Mutations in a minibinder against RNA 2',3'-cyclic phosphodiesterase

The target is RNA 2',3'-cyclic phosphodiesterase from Bacillales.

Target sequence: MTHTDSNAMDRLFVAVHLSPDASASLAAWADKLKPQASFRKWVHPQDYHITVQFLGDTPRERIPELTAGLAAAAAEHKPFSLGVHDAGVFGASASPRILWAGIRGDLNALAKLQRSVVSRMESYGFVPEDRPYRPHITIARKFQGDEKFSMDIIGRPPVNIQWDVHELVLFRTNLHAAPMYEIVGVARLSTNF

Starting binder sequence: SEFDKFYDVLDFAEAYGDGPEGNEEAYKEAIRLGVKLKEEGKSFEEIKKEVSEYLDQFFTDDQEYSWFRREFVRRLLKLLQ

The two are predicted to dock like this:
């Protein structure tokens, strides 16, 4: 028995990531916004994602188990298509905390996948979120401009940003890195047929 | 300072919330609220409810926040024991 036994803890979440081309297109749009809207942090393009379930601080040794569980959930679902649609904010409208890009495409498929993941993770002891699932892609955090924020500054992202979703990813957060999120598990959707 | 006992909670919030420039004053006010309610003899369930409601006015509709709020409150209550 050790009195100082410390298990590494990782801040984990389950997500869908974008294709490299979709991320690059979305980043190009975000780059046009940076000189016009003062946010404290702009998300690195390799960090763009749609959160499926946030797991929180989790013992690192559980990652293989959780990845196997995600693989089992993913095997029940076929690949599907998503795209970017619209933009919005969370938080106070005059000083929002999050700027996000909205999602279009096979939203029913995404919702079904999300429910499967949540159900599987509940069997591993992760408490389901009780608020409605609101998928989005975070672009920037913490507005800090001298004047009140207005959506007029932001406009809309290009409507032609779209991609096929082929996998779930398990991300680990490295708070002091850029990009911040590291893939530590991958679960491919079924190529069916 | 008045937050010396609560450095673990503040360090957690800085590392996992919005970073060093985040809502540090809001976290300090949440701690002050918890301490005040404890001194008034409120139950831990009452303190959990009130501190959670206070934090909700600064945060967004996102799963990371829900986890963060639960963890923040849990750590705070442990230190108020």

Every structure and binding outcome here is a computer prediction, not a measurement.

Is binding lost with D61P, which replaces a binder loop aspartate that lies against target R134 and forms a salt bridge with it? No, predicted binding is preserved. The proline rests on target R131 instead, which suggests that the salt bridge is replaceable. The starting design remains the incumbent, the best so far and the basis for the next mutant.

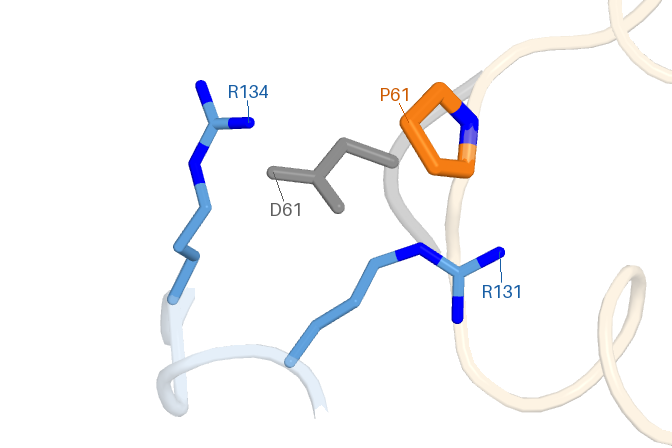
D61P beside target R131 and R134, with the old side chain gray, the new one orange and target residues blue. These views use one predicted model apiece and draw its polar contacts as dashes; the text goes by what most predictions agree on, which may be fewer bonds.

Should we prioritize G19V, at a glycine in the binder's first helix that only grazes target R40? There is no particular reason to, as predicted binding is about the same. V19 makes a backbone hydrogen bond to R40, apparently to little benefit, and the incumbent stays.

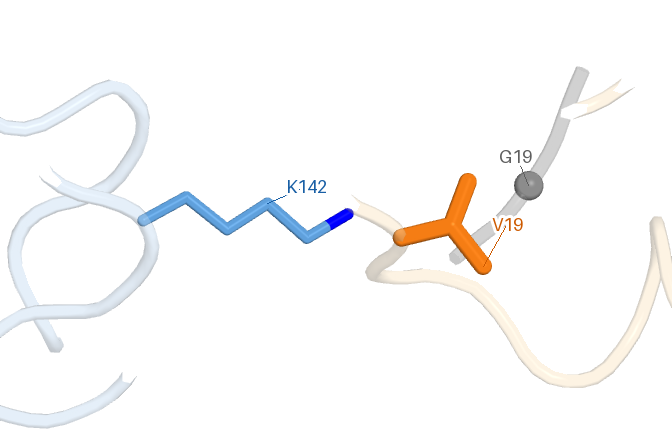
G19V near target K142, with the old binder laid onto the new pose.

Is binding enhanced by Y65E, where the tyrosine in the binder's fourth helix has no lasting contact with the target? Yes, it is predicted to be enhanced. E65 forms a salt bridge with target R97, and binder D62 gains a hydrogen bond to target H136. The likely benefit comes from placing a negative charge within reach of an arginine. Y65E is carried forward.

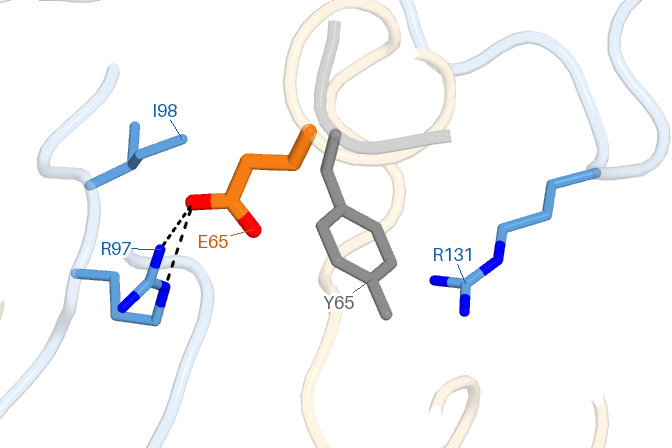
Y65E with target R97, I98 and R131.

In the same helix, Q63 touches target T51 and hydrogen bonds to the backbone of V52 and F54, while binder E64 lies against target F54 and pairs with R141. Is binding lost with Q63K and E64L together? Yes, predicted binding declines sharply, and the mutant is set aside. It cannot be placed reliably on the target, so its contacts are unknown. Adding a lysine and removing an acid near target arginines is plausibly unfavorable, but this pair cannot apportion the blame.

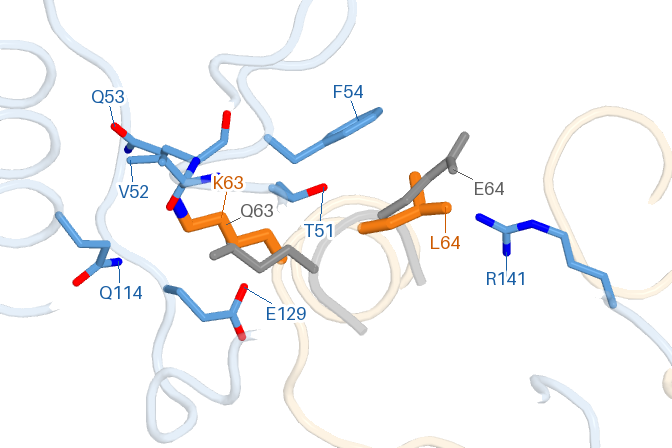
Q63K and E64L laid onto the earlier design's pose, near target residues including T51, V52, F54 and R141.

Should we prioritize Y27L combined with D61P? Binder Y27, in the second helix, has no stable target contact, while D61 now forms salt bridges with target R131 and R134. Yes, predicted binding rises greatly, and both mutations enter the incumbent. P61 sits against target F90, and binder Y16 and D18 gain contacts with target R11 and K41 respectively. L27 stays out of the interface. Since D61P alone was neutral earlier, the leucine may help by adjusting the binder's fold, but it is not tested alone and the background has changed.

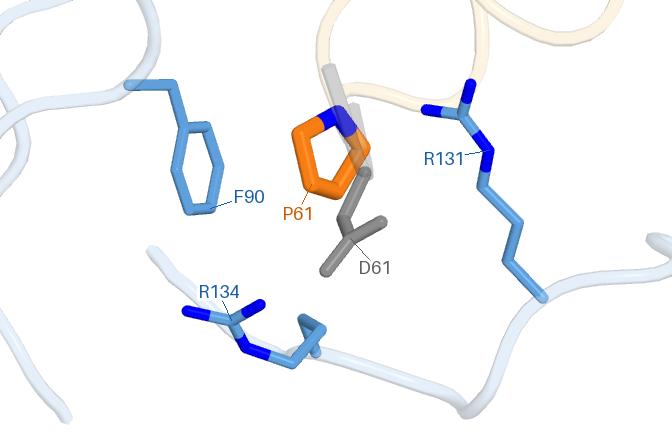
D61P, from the mutant that also carries Y27L, with target F90, R131 and R134.

In the binder's fourth helix, R69 forms salt bridges with target E129 and D130, despite the like charge of nearby R131, and binder R70 also pairs with E129. Do R69M and R70V together enhance binding? No, modelled binding is greatly diminished, and neither is kept. Neither new side chain holds on to the target, and binder D18 loses its salt bridges too. This acidic target loop probably needs polar partners, though the two mutations cannot be judged separately.

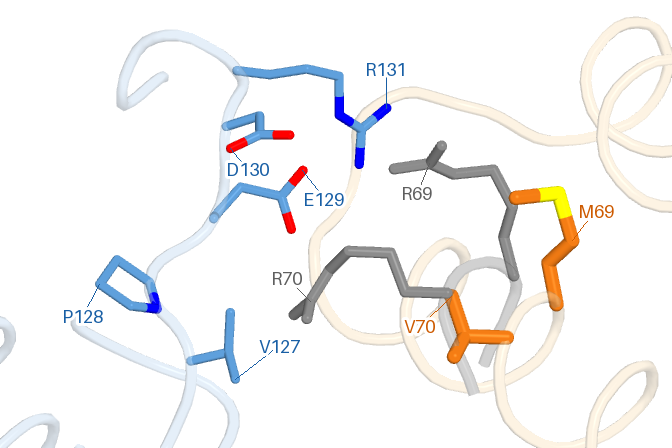
R69M and R70V beside the target stretch from V127 to R131.

Is binding lost with E64K, when the binder's glutamate rests on target F54 and now pairs with both R11 and R141? Yes, computed binding declines steeply. The lysine still touches F54 but makes neither salt bridge. Packing alone seems insufficient, and a positive charge between two arginines is probably repelled. This also fits the earlier loss with the pair containing E64L. The incumbent keeps E64.

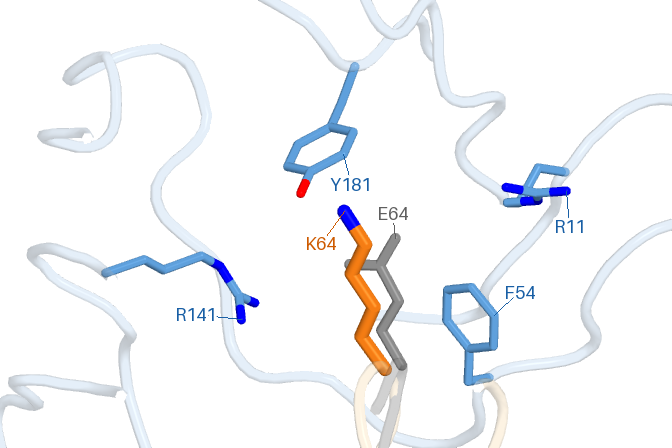
E64K among target R11, F54, R141 and Y181.

Does Y16D deserve priority, given that this tyrosine in the binder's first helix lies against target R11 and makes a backbone hydrogen bond to it? No, predicted binding falls, so Y16 stays. An aspartate might seem a natural partner for R11, yet D16 touches target H176 instead, and binder E64 loses its own bridge to R11. The broad aromatic ring may hold that arginine in place as a short acid cannot.

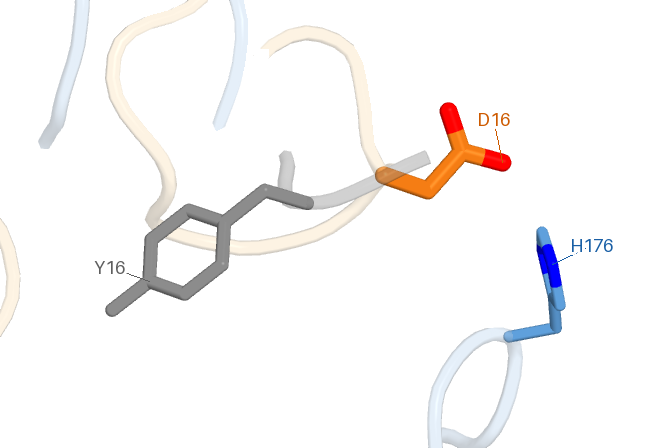
Y16D near target H176, with the old binder laid onto the new pose.

Is binding enhanced by G19V in the present incumbent, where the glycine makes a backbone hydrogen bond to target R97? Yes, predicted binding is enhanced, and the valine is kept. It makes the same bond, while binder D62 and E64 lose salt bridges to target R141, so the contacts do not explain the gain. Valine might restrain a flexible backbone in a way that only helps in this arrangement. A mutation that is neutral in one background can matter in another.

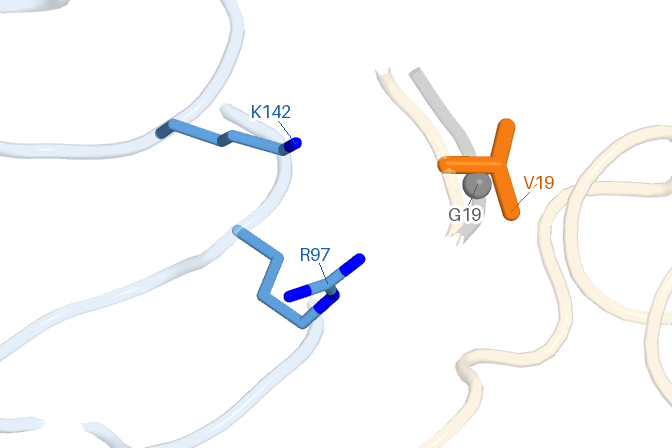
G19V with target R97 and K142.

Is binding lost with D8E, at a position in the binder's first helix that has no persistent target contact? No, it is expected to hold about level. E8 does not engage the target either, and keeping the charge on a slightly longer side chain probably changes little. The incumbent stands.

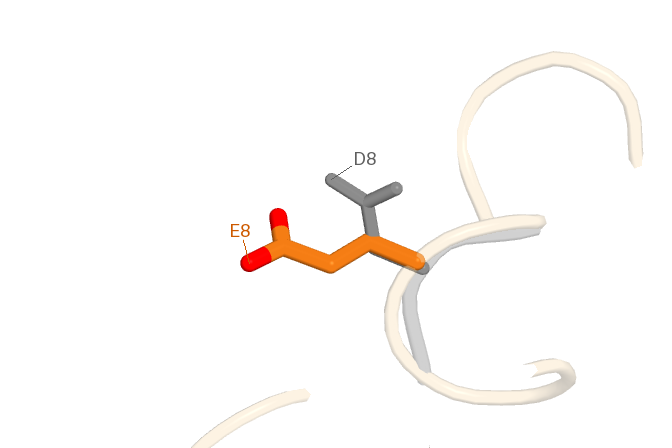
D8E, with no target residue close enough to be drawn.

Should we favor E21Q, at a binder loop glutamate that pairs with target R40 and K142 and makes a backbone hydrogen bond to R97? Not especially, because predicted binding is essentially unchanged. Glutamine keeps the backbone bond and hydrogen bonds to R40, so a neutral polar group seems able to stand in for the charge. E21 is retained.

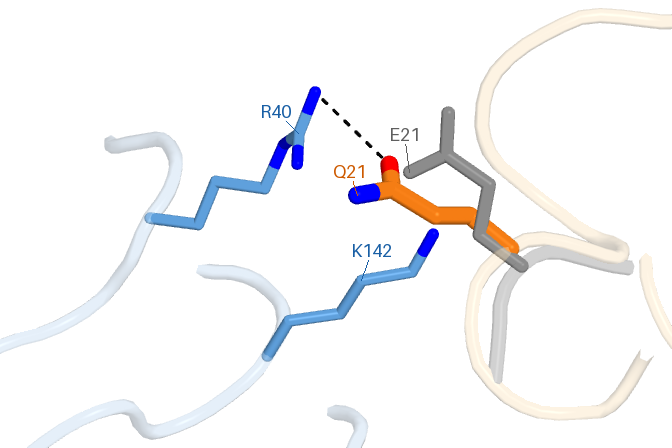
E21Q beside target R40 and K142.

Does D18Y enhance binding, replacing an aspartate in the binder's first helix that has a salt bridge to target R40 and a backbone hydrogen bond to K142? No, modelled binding is diminished. The tyrosine keeps the backbone bond and nestles against target R141, L175 and M180, but the salt bridge is gone. The added packing apparently does not make up for a small acid in these basic surroundings, and D18 stays.

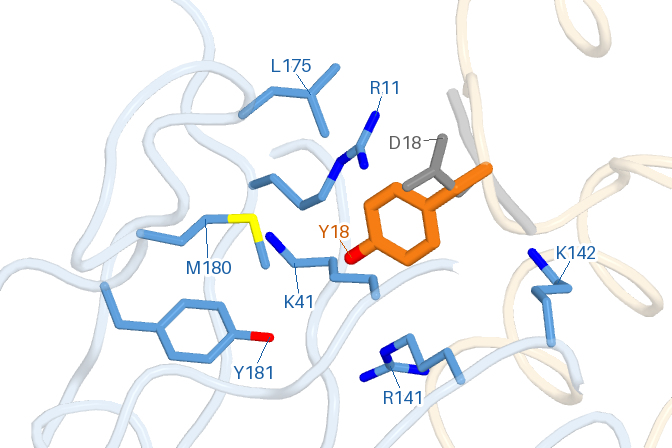
D18Y among target residues including R141, K142, L175 and M180.

Is binding lost with F12Q, when this phenylalanine in the binder's first helix merely brushes target D57? Yes, predicted binding drops a long way, and the mutant is discarded. Q12 has no settled target contact, but so small a change at the interface hardly accounts for the result. The ring may support the binder's own hydrophobic packing, a job that polar glutamine would do poorly.

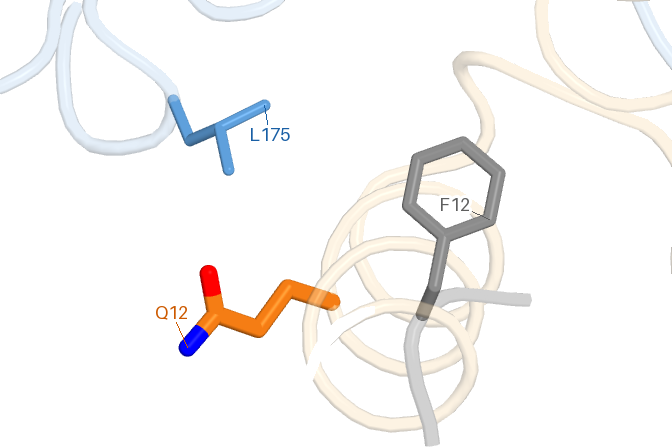
F12Q near target L175, with the old binder laid onto the new pose.

Is P61Q worth prioritizing, given that the binder's loop proline sits against target F90? There is no clear case for it, as computed binding is much the same. Glutamine touches both F90 and R131 on the target, suggesting that proline's rigid ring is not essential here. The incumbent keeps P61.

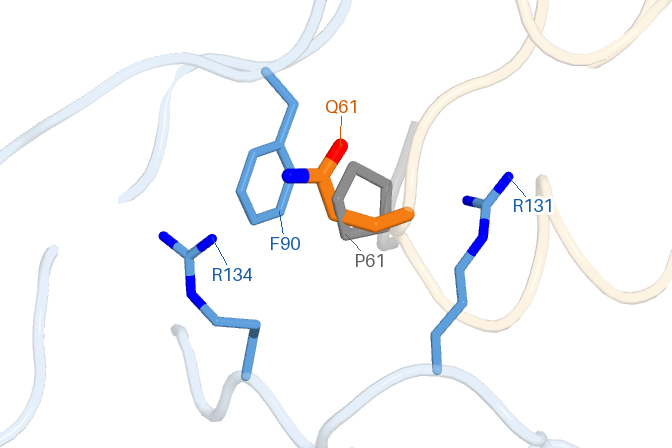
P61Q with target F90, R131 and R134.

Binder P20, in the first helix, has no regular target contact, while R70 forms a salt bridge with target E129. Is binding enhanced by P20T together with R70S? Yes, predicted binding is enhanced, and both are adopted. T20 lightly touches target R97, and S70 hydrogen bonds to E129. Binder Y16 gains a hydrogen bond to target D57, and binder D18 a salt bridge to target R11, though some contacts with target K142 are lost. Serine keeps a polar link that the earlier valine could not, which may be why it is tolerated, but neither mutation can be credited alone.

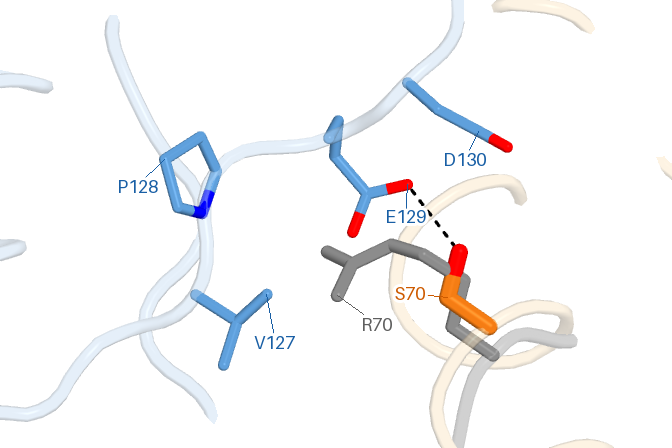
R70S, from the mutant that also carries P20T, beside target V127, P128, E129 and D130.

This mutant is the best design overall. It carries G19V, P20T, Y27L, D61P, Y65E and R70S, has a confidently modelled interface, and is predicted to bind far better than the start.

Final binder sequence: SEFDKFYDVLDFAEAYGDVTEGNEEALKEAIRLGVKLKEEGKSFEEIKKEVSEYLDQFFTPDQEESWFRSEFVRRLLKLLQ

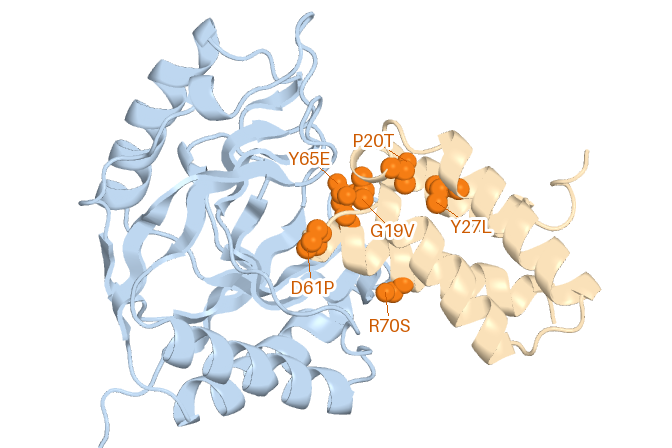
The whole final complex, with the target pale blue, the binder pale orange and side chains that differ from the start as orange spheres.

What, then, does this target want from a binder? The predictions favor acids facing its arginines: binder E64 and D18 at target R11, and binder E65 at target R97. They favor an aromatic side chain at binder position 16, against target R11 and D57. Binder W67 lies on target F54, L55 and G56, although no mutant tests it, and binder Q63 sits on target T51. The target's acidic loop appears to want basic or polar partners, with binder R69 at D130 and binder S70 at E129.

The predictions also favor keeping binder F12, V19 in the later background, and the combination of L27 with P61, for reasons the contacts do not settle. Binder positions 8, 21 and 61 tolerate the single substitutions tried. The changes to avoid are a positive charge at 64, an aspartate at 16, a bulky ring in place of the acid at 18, a glutamine at 12, and hydrophobic replacements of both 69 and 70.